The site on tail completion protein gp17 of Bacillus phage SPP1 posed a problem of mixed chemistry. An exposed β-strand offered backbone hydrogen bonds, but its hydrophobic side chains lay among charged and polar groups, which are costly to take out of water without a partner.

The target sequence was: MTWKLASRALQKATVENLESYQPLMEMVNQVTESPGKDDPYPYVVIGDQSSTPFETKSSFGENITMDFHVWGGTTRAEAQDISSRVLEALTYKPLMFEGFTFVAKKLVLAQVITDTDGVTKHGIIKVRFTINNN

The starting minibinder, of 92 residues, was: SLLDRPGNIYFVDISDKAYDAIMANPELRAVYDEIAKERGVSDGQRIDLFAFDRDSDSSSLGVVTINFDDENIDEDEMLRDLREIADYLKNQ

The two are predicted to dock like this:
Amino acid sequence: MTWKLASRALQKATVENLESYQPLMEMVNQVTESPGKDDPYPYVVIGDQSSTPFETKSSFGENITMDFHVWGGTTRAEAQDISSRVLEALTYKPLMFEGFTFVAKKLVLAQVITDTDGVTKHGIIKVRFTINNN
Amino acid sequence: SLLDRPGNIYFVDISDKAYDAIMANPELRAVYDEIAKERGVSDGQRIDLFAFDRDSDSSSLGVVTINFDDENIDEDEMLRDLREIADYLKNQ
């Protein structure tokens, strides 16, 4: 049994799903890991990953929780719509990544927050992916 | 029960009116603060919307939206609903 971590392949697959989903991309300026300080809202940030390994009798797998951040939207409704489009983008077609078997995904958390300035909208989406690495 | 509606994903939409009512009522505020803590929301931030996955054996699929935005906010009903949601989230 070879321990092969899926985090980079998962990130590539999720970014491809996000960027190929035109209802999302019509509403945001970019999907990025690292927004510039002055990059215009709205955008989606690919956040941290957290992995919890598991084993079956014959295989190695991972539960990976991945964070997606929506920054911007001038109204509650717009921020909610962008967040919904992120969830749709992650689910409208299978995640495609080489060398790994996708087993399941589960919504851990989704929320839209107004920040302390009373203006800035921040969507937070956490999804747990279950992956068989062999 | 609020959580017996057909659907897999529940969205809770806290309107401006609902938020104002929550902040003005200590009992509502206490339950809201429990939910905010469970969701990792800091003091001074405001929850506009949150969602959670309800594991169900139902064949129903889809999204259920729970709105606390109407012209006649019933604070007792909102309190019962928020408590049910808070209890469900604790038992996840």
């Amino acid at each position: 049994m070879t321990w092969k971590l899926a985090s980079r392949a998962l990130q590539k697959a999720t970014v491809e799903n996000l960027e190929s989903y035109q209802p999302l991309m019509e509403m945001v300026n970019q999907v990025t890991e690292s927004p510039g300080k002055d990059d215009p809202y709205p955008y989606v940030v690919i956040g941290d990953q957290s992995s919890t390994p598991f084993e079956t009798k014959s295989s190695f797998g991972e539960n990976i929780t991945m964070d997606f951040h929506v920054w911007g939207g001038t109204t509650r409704a717009e921020a909610q719509d962008i967040s919904s489009r992120v969830l749709e983008a992650l689910t409208y077609k299978p995640l495609m990544f080489e060398g790994f078997t996708f087993v399941a995904k589960k919504l851990v958390l989704a929320q839209v927050i107004t920040d302390t300035d009373g203006v800035t909208k921040h969507g937070i989406i956490k999804v747990r992916f279950t992956i068989n690495n062999n | 029960s609020l959580l017996d509606r057909p659907g897999n994903i529940y969205f809770v939409d806290i309107s401006d009116k609902a938020y104002d009512a929550i902040m003005a009522n200590p009992e509502l505020r206490a339950v809201y603060d429990e939910i905010a803590k469970e969701r990792g929301v800091s003091d001074g931030q405001r929850i506009d919307l949150f969602a959670f996955d309800r594991d169900s054996d139902s064949s129903s699929l889809g999204v259920v939206t729970i709105n606390f935005d109407d012209e006649n906010i019933d604070e007792d009903e909102m309190l019962r609903d928020l408590r049910e949601i808070a209890d469900y989230l604790k038992n996840q």

All structures and effects came from comparing computed models, and none was measured. Initially, the binder's second strand paired with the backbone of target A110, V112 and T114, while binder D13 and D48 formed salt bridges with target R76. A script made each variant by swapping residues in the parent, the best binder up to that point.

## Variant 1: R39M, D43P, L49S

Together, R39M, D43P and L49S left the binder's predicted hold on the target tighter, and this variant became the parent. On the second strand, L49 had rested against target Q80 and V112; serine kept the backbone pairing with V112 and hydrogen-bonded to Q80, plausibly a better match for that amide. In the second helix, M39 retained arginine's contact with target L109 and added packing against Q111, while loop position 43 still only grazed target T116. Binder D53 also gained a backbone hydrogen bond with target L107. No single swap could be credited.

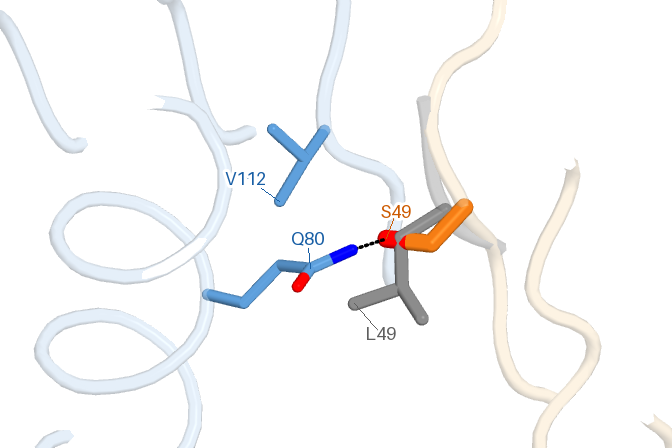
L49S beside target Q80 and V112, with the old side chain in gray, the new one in orange and target residues in blue. Throughout, dashed lines are the polar contacts of just the one model drawn; the text follows the consensus of the predictions, so the two can differ.

## Variant 2: Q45K, R46Y, D48V

Next came Q45K, R46Y and D48V, which greatly worsened modelled binding and left the binder without a reliable placement. In the parent, Q45 had hydrogen-bonded to target D115, R46 had paired with the backbone of target T114, and D48 had engaged target R76, V112 and T114. Valine can form no salt bridge, making D48V a likely but unproven cause.

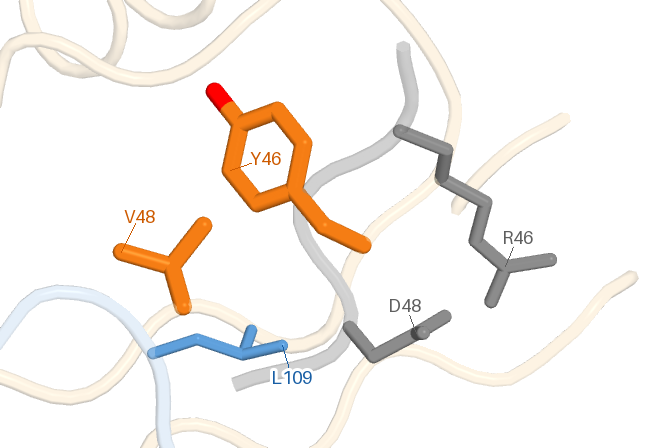
D48V and R46Y near target L109, with the old binder laid onto the new pose.

## Variant 3: S49N, D53Y

With S49N and D53Y, predicted affinity fell sharply. S49 had hydrogen-bonded to target Q80, and D53, further along the strand, had lain against target K106 and L107. Both replacements were larger and might have crowded the paired strands, but the new complex was too uncertain to show this.

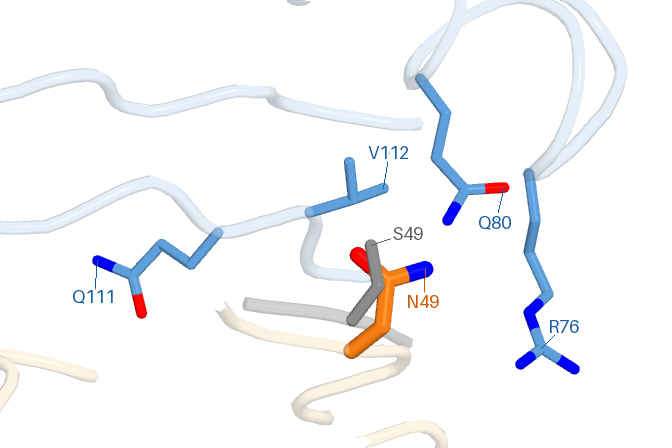
S49N with target R76, Q80, Q111 and V112.

## Variant 4: F52I

The model indicated impaired binding for F52I. This second-strand phenylalanine had only brushed target L107 and V108, and the isoleucine variant could not be placed with confidence. Such marginal contacts did not explain the loss.

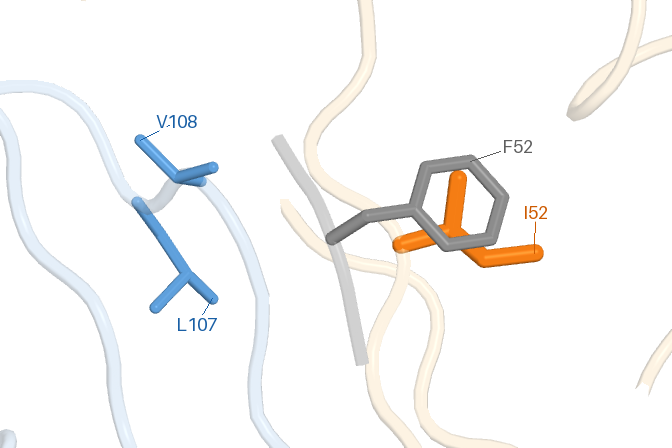
F52I beside target L107 and V108.

## Variant 5: Q45E, V63I

The expected effect of Q45E and V63I on affinity was beneficial, and both were carried forward. Loop residue 45 stayed against target I113 but exchanged its hydrogen bond to target D115 for packing, which brought like charges together. Position 63, on the third strand, had no persistent target contact before or after. The contacts gave no clear reason for the gain.

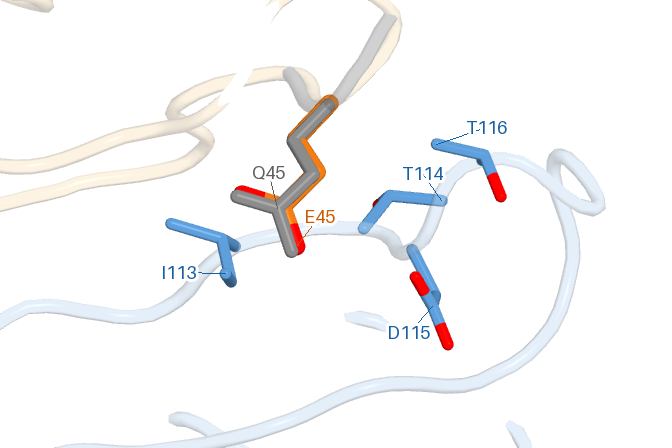
Q45E alongside target I113 to T116.

## Variant 6: E45S, I47L, A51V

The variant carrying E45S, I47L and A51V showed far poorer computed binding, with no dependable pose. E45 had packed against target I113 and D115, I47 had skimmed target V112 and I113, and A51 had paired with the backbone of target A110. Lost loop packing or altered shape along the strand could have been responsible.

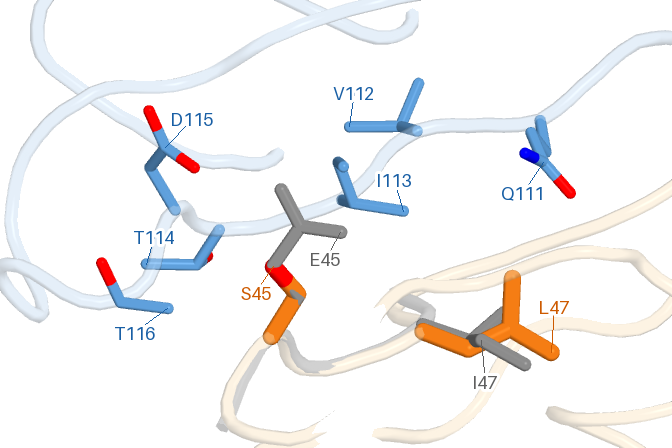
E45S and I47L alongside target Q111 to T116.

## Variant 7: M39H, A51V

M39H with A51V left the predicted hold much looser than the parent's. Histidine made a backbone hydrogen bond to target Q111 but lost methionine's packing on L109 and Q111. V51 kept its backbone bond with target A110 and added side-chain contact there, yet binder V41 lost its packing on target I113, as did binder D53 on target K106 and L107. Both variants containing A51V had fared badly, suggesting little room at that position, although the swap was never isolated.

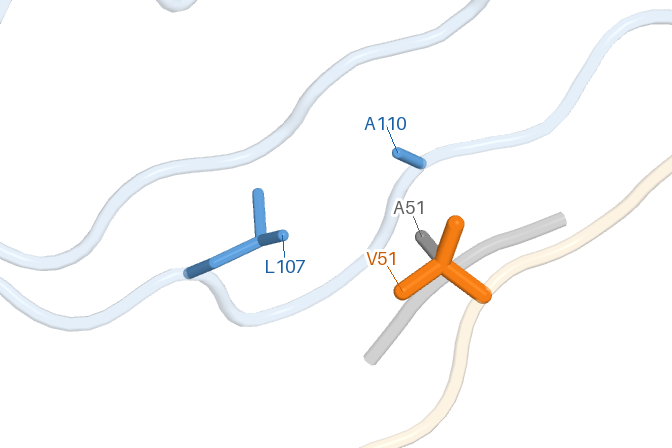
A51V with target L107 and A110.

## Variant 8: I14E

The next swap was I14E, which severely worsened predicted binding and left the pose unresolved. On the first strand, I14 had hydrogen-bonded to target R76 through its backbone. Although glutamate might seem a natural partner for arginine, the hydrophobic side chain may have been needed within the binder to position that backbone.

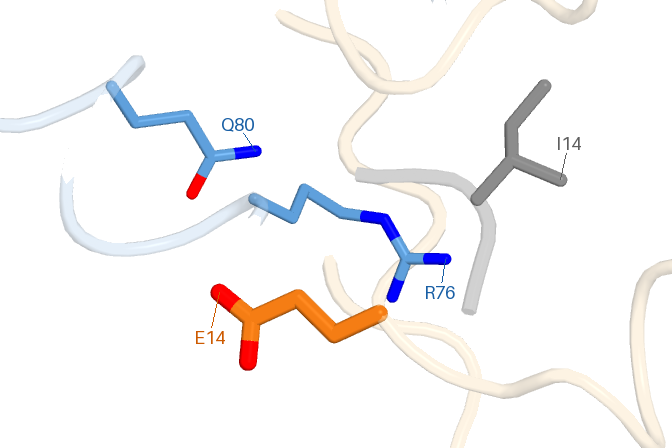
I14E near target R76 and Q80, with the old binder superimposed on the new pose.

## Variant 9: S15G, E45Q

With S15G and E45Q, computed affinity dropped steeply, and no trustworthy complex emerged. S15 had made only glancing contact with target R76, while E45 had lain against target I113 and D115. Because earlier parents had accommodated Q45, suspicion fell partly on glycine, which could have loosened the loop following binder I14.

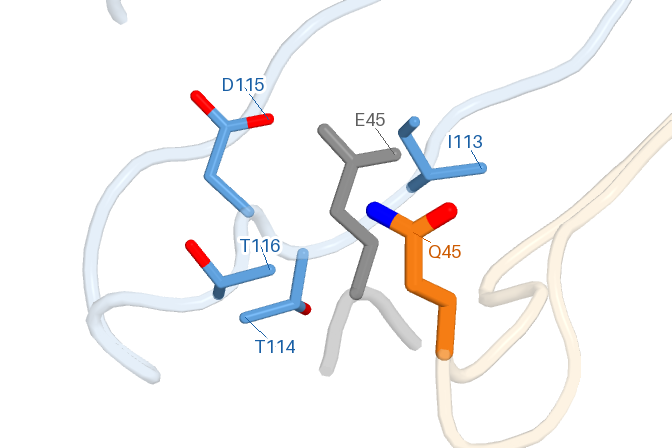
E45Q beside target I113 to T116.

## Variant 10: D16W, V41T, F50I

For D16W, V41T and F50I, the model returned heavily impaired binding and an uncertain pose. D16, in the first helix, had made no lasting target contact, whereas V41 had packed against target I113 and F50 against target L109 and Q111. A more polar loop residue and the loss of an aromatic ring might each have weakened that packing.

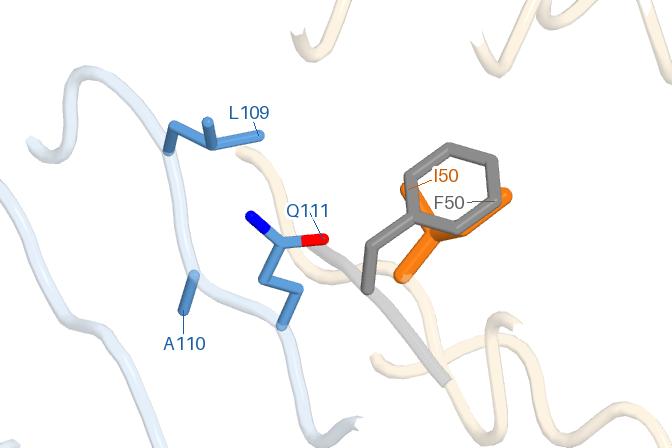
F50I with target L109, A110 and Q111.

## Variant 11: F52S

The predicted effect of F52S on affinity was detrimental. Serine replaced faint contacts with target L107 and V108 by a hydrogen bond to the V108 backbone, but binder D53 no longer packed against L107. Since isoleucine had also done worse, the ring may have helped to shape this end of the binder's strand.

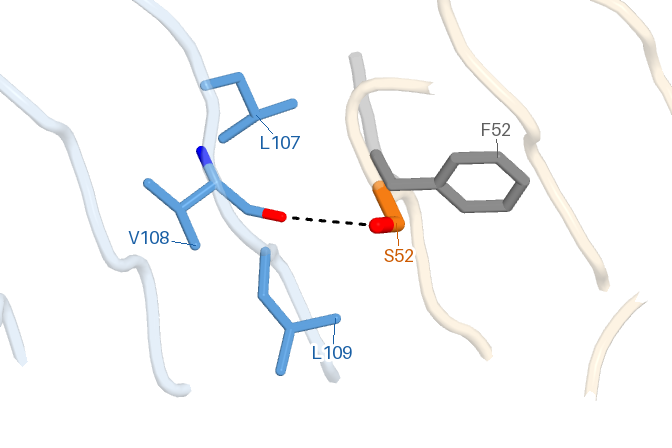
F52S beside target L107, V108 and L109.

## Variant 12: L61P, T65R, N67T

The variant with L61P, T65R and N67T showed slightly better modelled binding and became the parent. These positions, in the third strand and nearby loops, had no stable target contact in either design, so any benefit was presumably indirect.

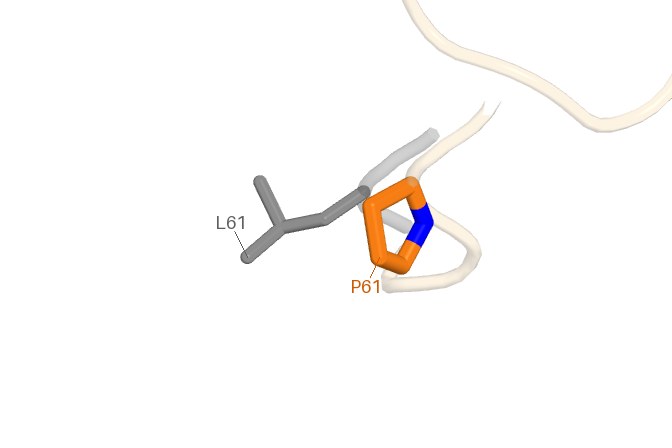
L61P, with no target residue near enough to be drawn.

## Variant 13: S49W

S49W loosened the binder's predicted hold. Tryptophan preserved the backbone pairing with target V112 and spread across Q80, S83, A110, Q111 and V112, while binder M39 and E45 also gained contacts. However, the hydrogen bonds from binder S49 and D13 to target Q80 disappeared, as did that from binder D48 to the target T114 backbone. Added packing apparently did not repay the disrupted polar network.

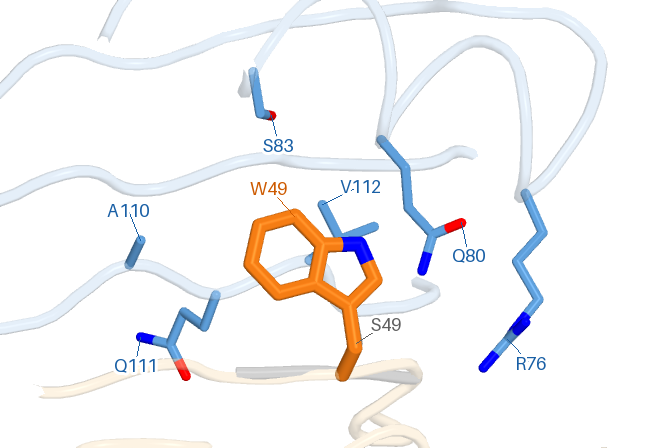
S49W among target R76, Q80, S83 and A110 to V112.

## Variant 14: I9L, S49H

Then came I9L and S49H, which made computed binding much worse and the binder's placement doubtful. I9, on the first strand, had rested on target L107, and S49 had hydrogen-bonded to target Q80. The result fitted a preference for a small residue at 49, though leucine's different branching could also have mattered.

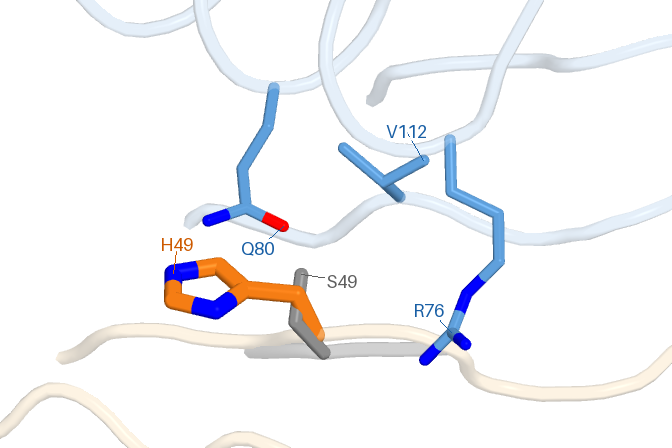
S49H with target R76, Q80 and V112.

## Variant 15: M39V, S49L, F50Y

With M39V, S49L and F50Y, expected affinity fell far below the parent's, and the new contacts could not be assigned. Valine may have been too short to reach target L109 and Q111 as M39 had, and leucine could not reproduce serine's hydrogen bond to target Q80. Tyrosine added a hydroxyl to a ring that had lain against target Q111. Their contributions were inseparable.

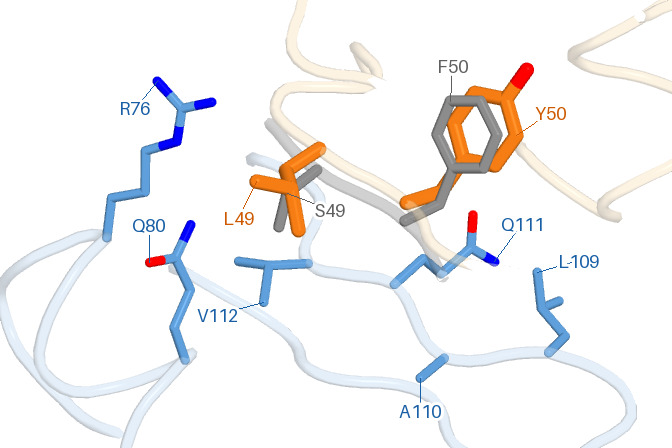
S49L and F50Y with target R76, Q80 and L109 to V112.

## Variant 16: F11E

The model gave improved binding for F11E, and the swap was kept. This first-strand phenylalanine had scarcely reached target Q80, and glutamate made no consistent target contact. A charged group may have suited a solvent-exposed position better, but no direct contact accounted for the gain.

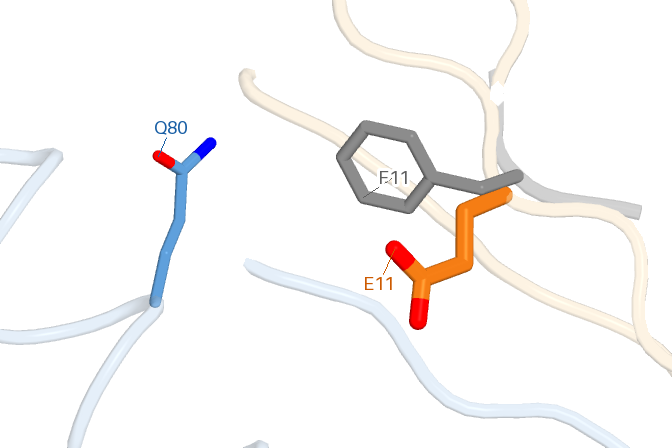
F11E near target Q80.

## Variant 17: I14D, M39R

The computed effect of I14D and M39R was strongly detrimental, leaving no credible pose. I14 had supplied a backbone hydrogen bond to target R76, and M39 had covered target L109 and Q111. The starting design had accommodated R39, whereas I14E alone had been very damaging, so the acid at 14 was the likelier cause.

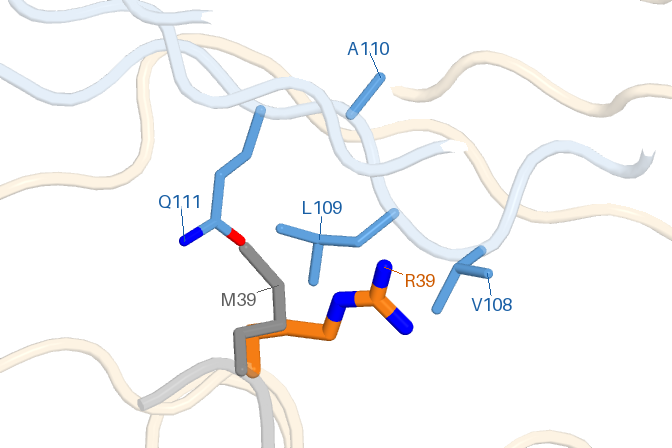
M39R alongside target V108 to Q111.

## Variant 18: I9F, G44Q, D53Y

The variant combining I9F, G44Q and D53Y showed poorer predicted binding. F9 still met target L107, and loop residue Q44 packed against target T116, which glycine had only grazed. Y53 kept contact with target L107 but lost K106, while binder D48 switched its salt bridge from target R76 to K121. Either that switch or the removal of an acid near K106 might have outweighed the new packing.

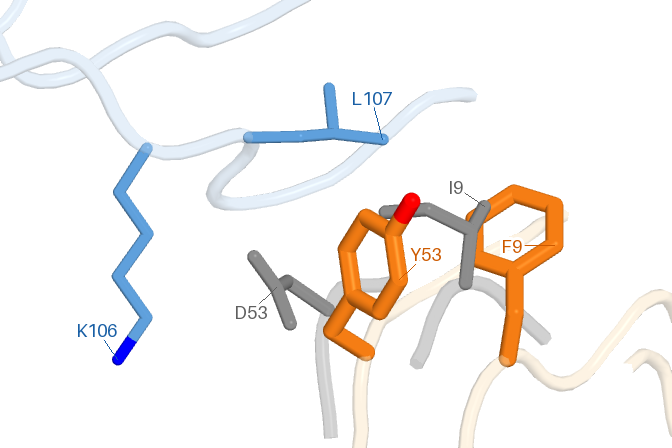
D53Y and I9F with target K106 and L107.

## The final design and the requirements of the site

Variant 16 was the best overall, carrying F11E, R39M, D43P, Q45E, L49S, L61P, V63I, T65R and N67T. It was predicted to bind far better than the starting design, with moderate confidence in its interface.

Its sequence was: SLLDRPGNIYEVDISDKAYDAIMANPELRAVYDEIAKEMGVSPGERIDSFAFDRDSDSSSPGIVRITFDDENIDEDEMLRDLREIADYLKNQ

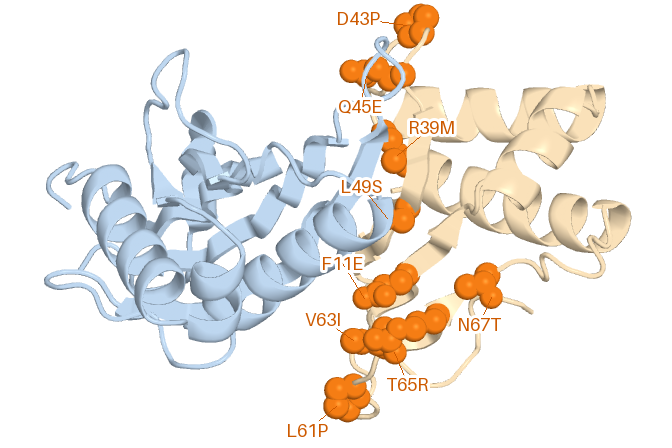
The final complex, with the target in pale blue, the binder in pale orange and side chains that differ from the start as orange spheres.

The predictions favored a binder strand whose residues 46, 48, 49 and 51 paired with the backbone of target T114, V112 and A110. Beside it lay a polar network, in which binder D13 and D48 formed salt bridges with target R76, and binder D13 and the small S49 hydrogen-bonded to target Q80. Hydrophobic binder residues covered the target strand, with I9 on L107, M39 on L109 and Q111, F50 on Q111, and V41 on I113. At the two ends, binder E45 met target I113 and D115, and binder D53 met target K106 and L107.

Single swaps in the binder favored isoleucine over glutamate at 14, serine over tryptophan at 49, phenylalanine over smaller residues at 52, and glutamate over phenylalanine at 11. Combined swaps argued more tentatively against replacing M39, enlarging A51, or removing the acids at 48 and 53. Overall, the predictions favored keeping the strand pairing and the network around target R76 and Q80 intact, and avoiding bulk that gained contact at their expense.